Reviewing a nanobody against a MarR family regulator

The site on this MarR family winged helix-turn-helix transcriptional regulator from Actinomycetes poses a mixed chemical problem. Nonpolar side chains on a loop and its flanking helices lie beside both basic and acidic groups, so a binder has to cover the former while accommodating the latter.

Target sequence: MIENSDAVDGGVGPLSAYREAVDAKYGAGSRYGVALHLMRVERHVGATIESVLRQYKLSRPQWSVLTILHLAPATRIPLGRIATALQVHGTIITNAVDRLAVLGLAERVVDPGDRRSVLAIITDDGERCVDDIMTKLAEQQFGLKELAARDIGTLSRILNTVCPEE

Starting nanobody sequence: QVQLVESGGGLVQAGGSLRLSCAASGSSLDLYIMGWYRQAPGKQRDFLAVIIGRGRTGYADSVKGRFTISRDNAKNTAYLQMNSLKVEDTAVYYCAATSLASPSRKYWGQGTQVTVSS

Modelled complex:
């Protein structure tokens, strides 16, 4: 039986026994255990991000749209471009932009060159909101507080080996 | 997706200047962060400069004040102006594009050689 919460036992709980059984049968138990643990770490980092976003009444898709608008070189971006880039259905982006507009963080405008196309624009409040959220996330070290600077460097190197940035 | 081609490298005397270009094709750079890196023989690839949003820039300490990154979105091109070049700047220079939508995804050019002679 797999219990993803038993890592606190220092590796002697039920996940450790499951990892040993998988290793005995398939020869890959330690790698399987690491894979499961990586998924838990991802959820931990995600929860840190979401806890800050809740303070600003933002969802993850709304945050993604807002950061794209903040960081992009263009001031107006077609919703379809955002949807394609994020690999999500266009309705998700339309709903996210509509919510951001209700919050005063972004606006919708009709593309003067194509009246069937809608552009998103970040507002001054939206710009400040991104800066505020990023500041708070940095204060929480993005959920990685328990790692010393050396450990961050080691982890970054290991992750790049498994899934290179390039 | 996006394809990057560096140009402008070559041989230059110490103290001189070069301007590198990174032309993009296959996709617009409007949703990408642009950066420059270099790799000397036998060394790891080093970060040099990044340009984000509407002109925010960041530089490695080793090149700050001497190198300037810029971009021209209408031409789908990023640039690295390198002044006061030193022999230790000799390396292959790479441009990179980082997706704003998927920031762990990075695209690289083929590199252009810069050689600084004394």
């Amino acid at each position: 039986m797999i219990e993803n919460s038993d890592a606190v036992d220092g590796g002697v709980g039920p996940l450790s026994a499951y990892r040993e059984a998988v290793d005995a049968k398939y020869g890959a138990g330690s790698r399987y255990g690491v894979a499961l643990h990586l998924m838990r770490v991802e959820r931990h980092v995600g929860a840190t991000i979401e806890s800050v976003l809740r303070q600003y009444k933002l969802s993850r898709p709304q945050w993604s749209v807002l950061t794209i608008l903040h960081l992009a070189p263009a001031t107006r971006i077609p919703l379809g471009r955002i949807a394609t880039a994020l690999q999500v259905h266009g309705t998700i982006i339309t709903n996210a932009v509509d919510r951001l507009a209700v919050l005063g963080l972004a606006e919708r405008v009709v593309d003067p060159g194509d009246r069937r196309s809608v552009l998103a624009i970040i507002t001054d409040d939206g710009e400040r909101c991104v800066d505020d959220i990023m500041t708070k996330l940095a204060e929480q070290q993005f959920g990685l507080k328990e790692l010393a600077a050396r450990d961050i460097g080691t982890l970054s190197r290991i992750l790049n080996t498994v899934c290179p940035e390039e | 997706q996006v394809q990057l081609v560096e140009s402008g490298g070559g041989l230059v005397q110490a103290g001189g200047s070069l301007r590198l270009s990174c032309a993009a094709s296959g996709s617009s750079l409007d949703l990408y962060i642009m950066g420059w890196y270099r790799q000397a023989p036998g060394k790891q690839r080093d970060f040099l400069a990044v340009i984000i949003g509407r002109g925010r820039t960041g530089y490695a300490d080793s090149v700050k004040g001497r190198f300037t990154i810029s971009r021209d979105n209408a031409k789908n091109t990023a640039y690295l102006q390198m002044n006061s070049l030193k022999v230790e700047d000799t390396a292959v220079y790479y441009c990179a594009a980082t997706s704003l939508a998927s920031p762990s995804r990075k695209y690289w050019g083929q590199g252009t050689q810069v050689t600084v002679s004394s």

All structures and effects on binding described here came from prediction, not from laboratory tests. Residues are numbered sequentially along each chain, without an antibody numbering scheme. Each variant was built on and compared with the working design, meaning the best design up to that point.

The first variant was D30M/G58N. Asp30 in the binder's CDR1 formed a salt bridge with target Arg81, while Gly58 in CDR2 had no lasting contact. The pair was predicted to favor binding and was carried forward. Met30 lay against target Ile77, Pro78 and Arg81, binder Arg54 gained contact with target Ala74, and Asn58 stayed unengaged. Methionine plausibly suited this largely nonpolar patch, although neither change was tested alone.

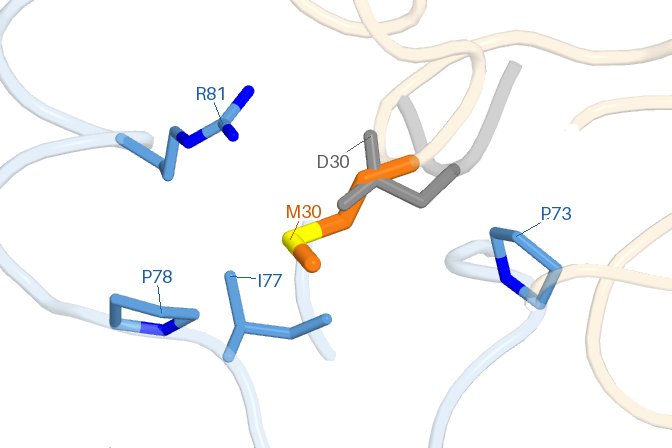
D30M is shown with the old side chain in gray, the new one in orange, and target Pro73, Ile77, Pro78 and Arg81 in blue. Dashes in these pictures mark polar contacts in a single prediction; some don't hold up in repeat predictions, and the text doesn't count them.

R54T changed a CDR2 arginine that hydrogen-bonded to the target backbone at Leu69 and Ala72, lay along Pro73, Ala74 and Thr75, and paired with Glu127. According to the prediction, this variant bound far worse than the working design. No reliable bound structure emerged. Short, neutral threonine presumably could replace neither the reach nor the charge of arginine.

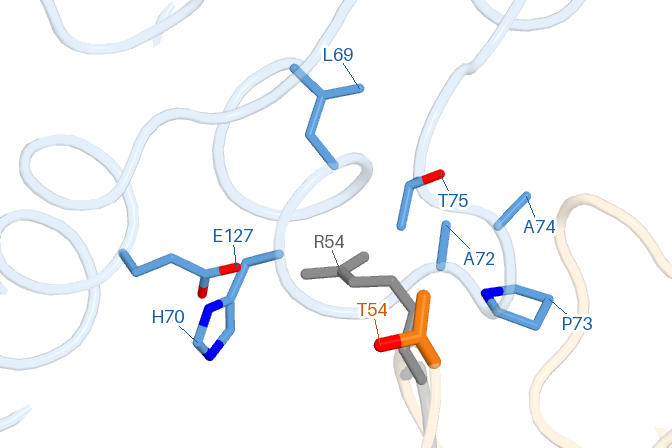
R54T is shown with target Leu69, Ala72, Pro73, Ala74, Thr75 and Glu127.

L31W enlarged a CDR1 leucine that rested on target Ile77 and Arg81. If this change were made, binding would be expected to suffer severely. The nanobody could not be placed with confidence, perhaps because the indole ring was too large for the space leucine had filled.

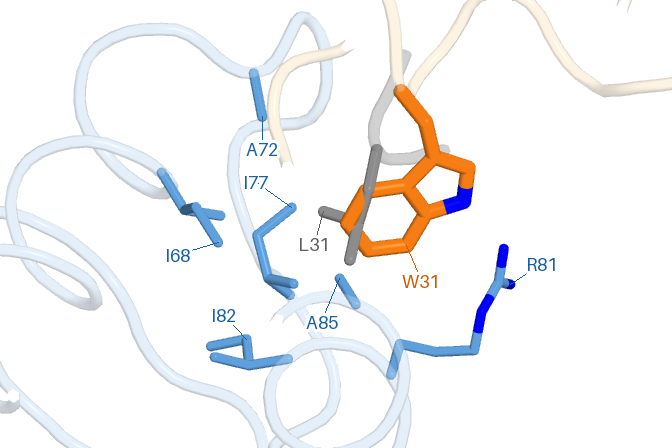
L31W is shown among target Ile68, Ala72, Ile77, Arg81, Ile82 and Ala85.

Y32W exchanged aromatic rings at a CDR1 position that only grazed target Pro73. The change seemed inconsequential for predicted binding and was not kept. Trp32 remained just as peripheral. Elsewhere, gains such as binder Arg56 engaging target His70 and Glu127 may have offset losses that included the hydrogen bonds from binder Arg54 to the target backbone.

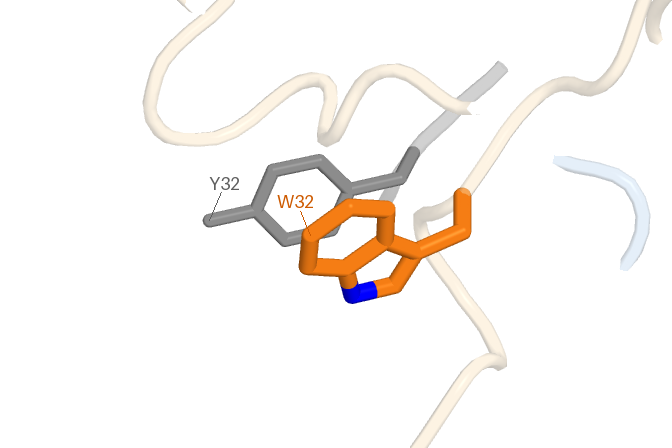
Y32W is shown with no target residue near enough to be drawn.

R105P replaced a CDR3 arginine in marginal contact with target Glu166. The variant was predicted to bind worse than the working design. Pro105 kept that faint contact, so the contacts offered little explanation. A constrained backbone or the loss of positive charge near an acidic residue could have contributed.

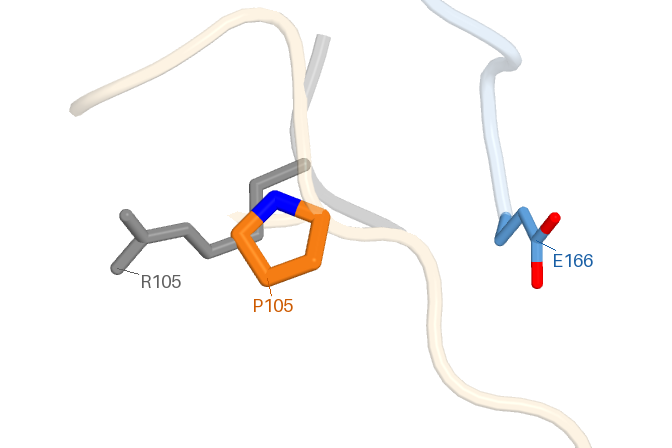
R105P is shown beside target Glu166.

S28D altered a CDR1 serine that just reached target Arg81. With this change, binding was expected to improve, and it joined the working design. Asp28 formed a salt bridge with Arg81, although binder Leu31 lost contact with target Ile77. Turning a glancing contact into a charge pair probably accounted for the gain.

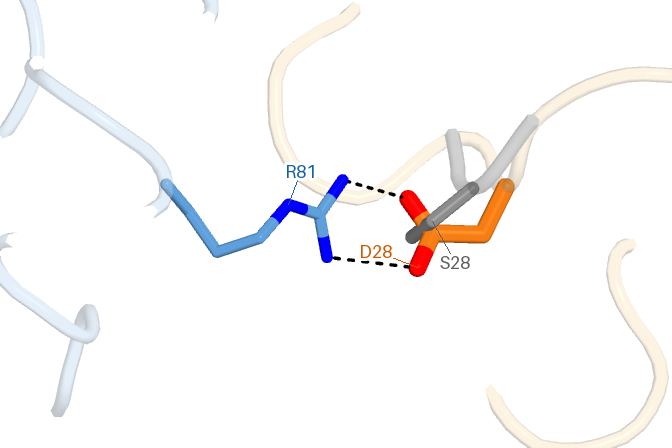
S28D is shown beside target Arg81.

K106R exchanged basic residues in CDR3, where the lysine brushed target Glu165 and Glu166. It appeared to make little difference to computed binding and was set aside. Arg106 brushed only Glu166, while binder Leu31 regained target Ile77 and binder Ile52 lost target Leu71. Either positive side chain apparently served at this edge.

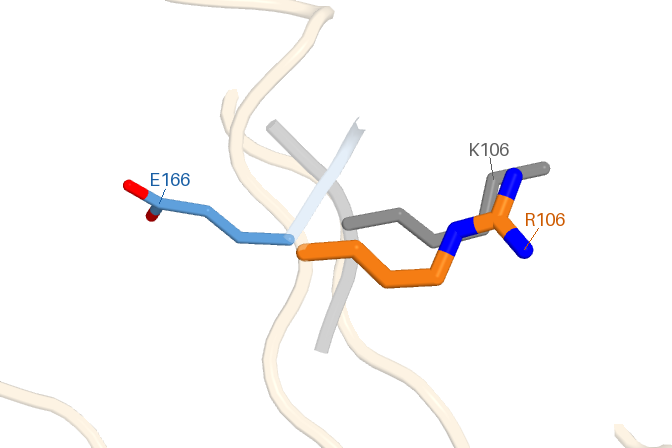
K106R is shown beside target Glu166.

S104L/K106L put leucines in place of that same lysine and of Ser104, a CDR3 residue that skimmed target Glu165. According to the prediction, this variant bound far worse than the working design. Leu104 hardly met the two target glutamates, Leu106 had no stable partner, and binder Met30 lost its contact with target Arg81. Nonpolar side chains probably suited this acidic stretch poorly, but the loss could not be assigned to either change.

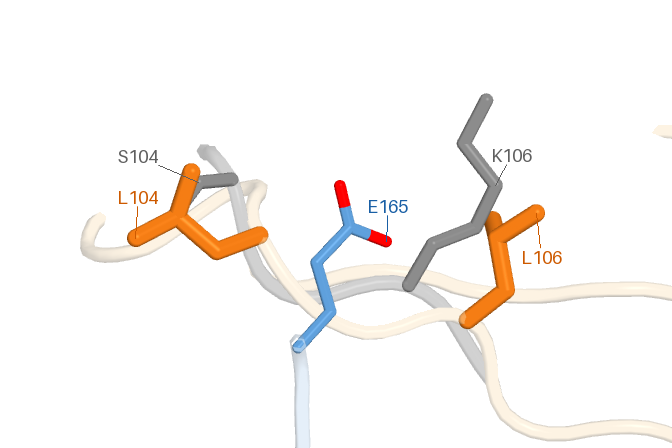
S104L/K106L is shown with target Glu165.

D28V substituted valine for the binder aspartate paired with target Arg81. If it were made, binding would be expected to weaken. Val28 made only slight contact with Arg81, and the return of binder Leu31 to target Ile77 did not compensate. Since both serine and valine fared worse than aspartate, the negative charge was probably what mattered.

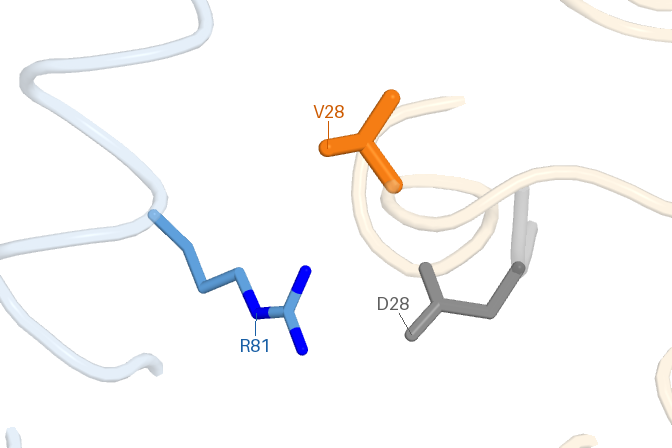
D28V is shown near target Arg81, with the old binder laid onto the new pose.

I52D placed an acid at a CDR2 position where isoleucine sat against target Leu71. The change seemed strongly unfavorable to predicted binding. Asp52 scarcely reached Leu71, and the surrounding contacts shifted, with binder Met30 leaving target Pro78 and binder Arg71 leaving target Pro73. A carboxylate is costly to strip of water, and a leucine neighbor likely offered nothing in return.

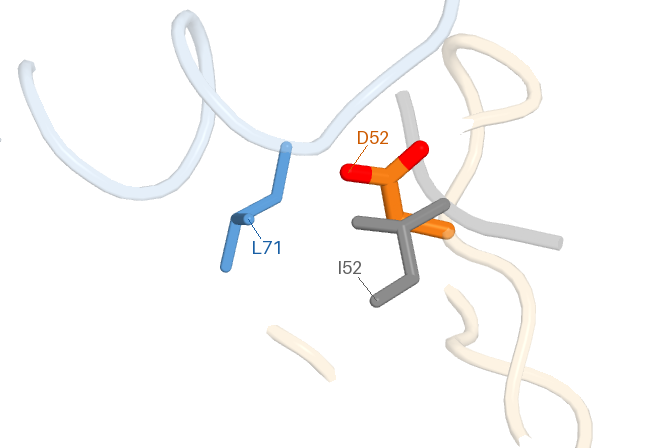
I52D is shown beside target Leu71.

I52W/G53Y introduced aromatic rings at that isoleucine and at the adjacent Gly53, whose backbone hydrogen-bonded to the backbone of target Leu71. The variant was computed to bind far worse than the working design and gave no dependable pose. Crowding at a close approach between the chains was a plausible cause, though the two changes were not separated.

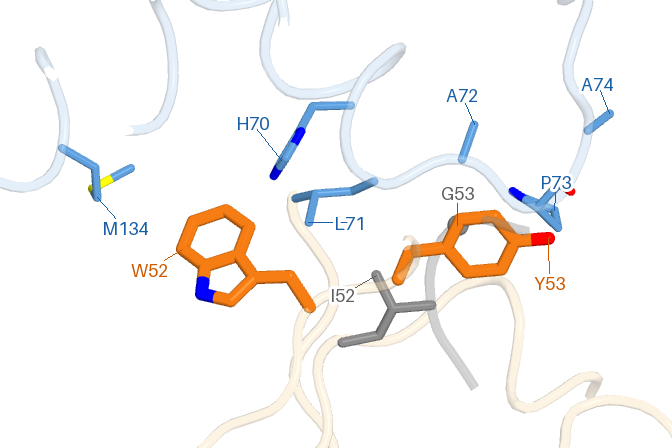
I52W/G53Y is shown with target His70, Leu71, Ala72, Pro73, Ala74 and Met134.

L100M changed a CDR3 leucine that nestled against target Leu71 and Ala72. With methionine there, binding was expected to be badly compromised. The modelled complex was too uncertain for contacts to explain this. Because both residues are nonpolar and similar in size, the branched shape of leucine may have been important.

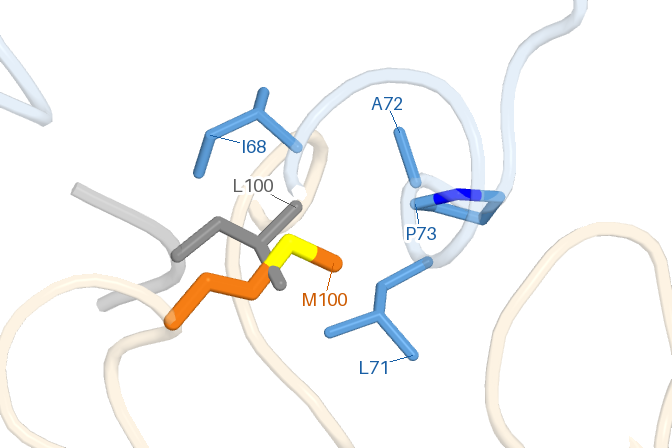
L100M is shown among target Ile68, Leu71, Ala72 and Pro73.

R54Q returned to the binder arginine that linked the target's Pro73 loop with Glu127. The change appeared unfavorable to predicted binding. Gln54 hydrogen-bonded to the backbone of target Pro73 and touched Thr75, but formed no salt bridge. A fairly long polar side chain seemed to preserve part of arginine's role, more than threonine had, while lacking its charge.

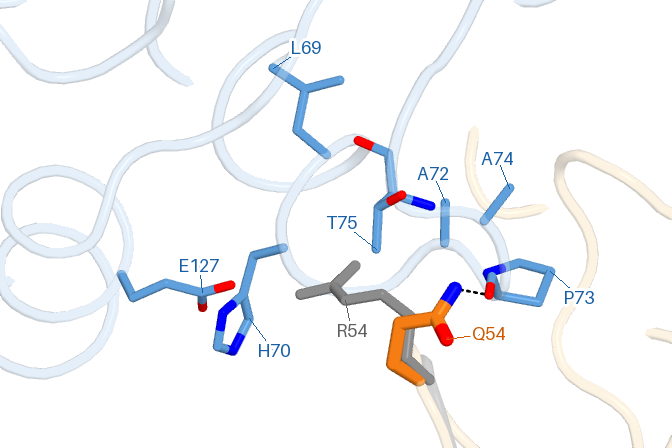
R54Q is shown with target Leu69, Ala72, Pro73, Ala74, Thr75 and Glu127.

A101D added a carboxylate in CDR3, where alanine lay against target Ala85 and Leu86. According to the prediction, this variant bound better, and it became the working design. Asp101 gave up Leu86 but kept Ala85 and formed a salt bridge with target Arg81. Binder Leu31 regained target Ile77, and binder Arg54 moved from target Leu69, Ala72 and Pro73 to the backbone of Ile122. Another acidic partner for Arg81 was the likely benefit, although the rearrangement may have contributed.

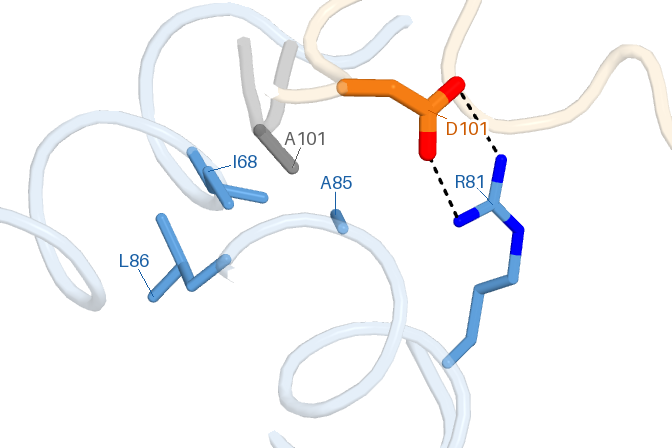
A101D is shown among target Ile68, Arg81, Ala85 and Leu86.

S104A removed the hydroxyl from a CDR3 serine that now grazed target Glu166. Binding was expected to be essentially untouched, and the change was not retained. Ala104 grazed target Glu165 instead, and binder Lys106 settled against Glu166. The hydroxyl apparently contributed little.

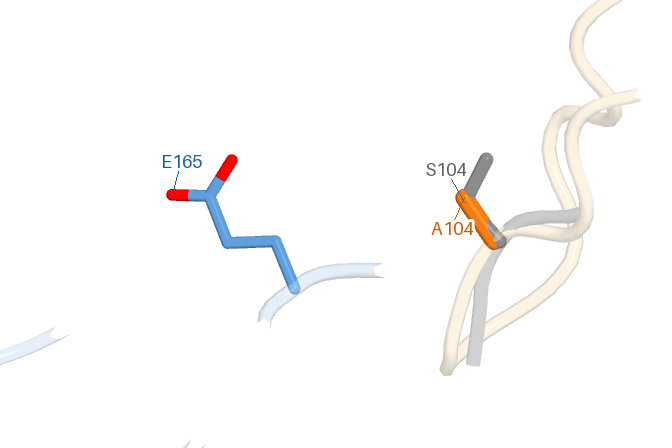
S104A is shown beside target Glu165.

G53Q added a side chain to the CDR2 glycine that bonded to the backbone of target Leu71. This seemed highly unfavorable to computed binding, and no trustworthy pose was found. Made alone, the change pointed to a need for glycine itself, perhaps for its small size or for the backbone angles it permits.

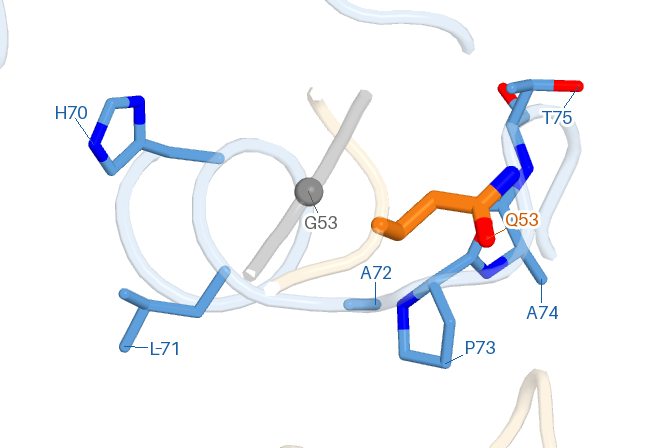
G53Q is shown laid onto the earlier design's pose, with target residues His70 through Thr75.

S102M changed a CDR3 serine whose backbone hydrogen-bonded to target Ala85 and Gln87. The variant was predicted to bind about as well as the working design and was not adopted. Met102 kept those bonds and added contact with target Leu86. This position probably worked mainly through its backbone.

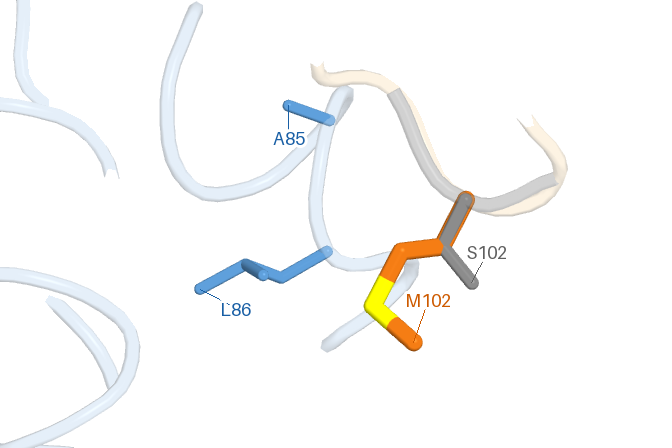
S102M is shown with target Ala85 and Leu86.

M30K/G53A changed the binder methionine that lay on target Pro78 and Arg81 and shared a backbone hydrogen bond with Ala74, together with the glycine bonded to target Leu71. If both changes were made, binding would be expected to fall sharply. No convincing complex was obtained. Lysine may have been repelled by Arg81, and even a methyl group may have been too much at position 53, but their effects could not be told apart.

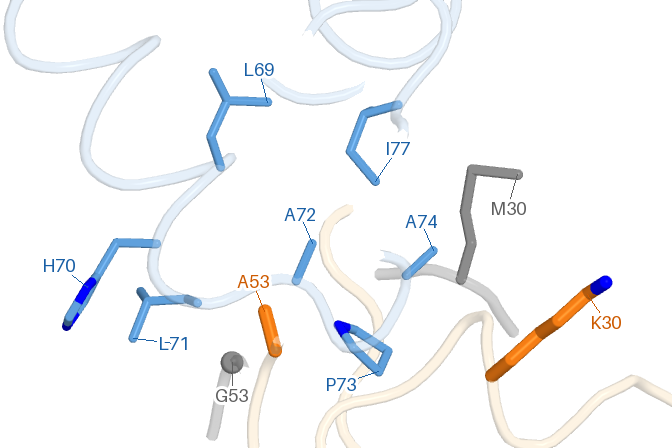
M30K/G53A is shown with target residues Leu69 through Ala74, and Ile77.

The best design overall carried S28D/D30M/G58N/A101D. It was predicted to bind far better than the starting nanobody, with moderate confidence in the modelled interface.

Final sequence: QVQLVESGGGLVQAGGSLRLSCAASGSDLMLYIMGWYRQAPGKQRDFLAVIIGRGRTNYADSVKGRFTISRDNAKNTAYLQMNSLKVEDTAVYYCAATSLDSPSRKYWGQGTQVTVSS

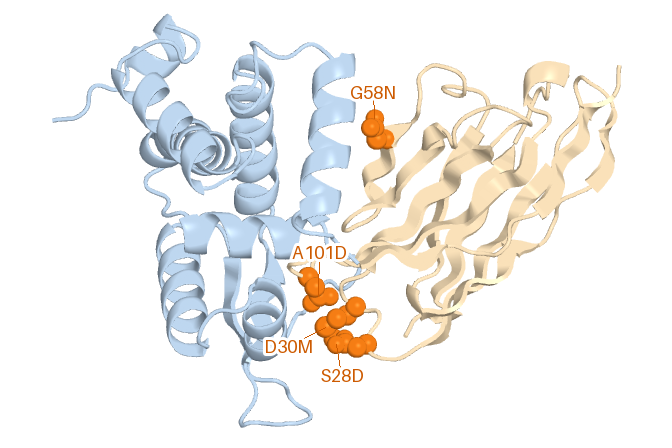
The final complex is shown with the target in pale blue, the binder in pale orange, and side chains that differ from the start as orange spheres.

The predictions favored a binder that surrounded target Arg81 with acids at positions 28 and 101 and covered the neighboring Ile77 and Pro78 with nonpolar side chains, here Leu31 and Met30. Methionine's own contribution was never separated from that of Asn58. Around target Leu71, they favored a close fit from binder Ile52, Gly53 and Leu100. Arginine was preferred at binder position 54, where it finally paired with target Asp124 and Glu127. Binder Arg56 paired with target Glu127 and Asp131, and framework Arg71 and Asn73 met target Pro73, but these positions were never varied.

The predictions disfavored an acid at binder position 52, a side chain at 53, tryptophan at 31, methionine at 100, and loss of charge at 28 or 54. They also argued against proline at 105 and paired leucines at 104 and 106, near the target's acidic end. Tryptophan at 32, methionine at 102, alanine at 104 and arginine at 106 were tolerated but brought no predicted gain.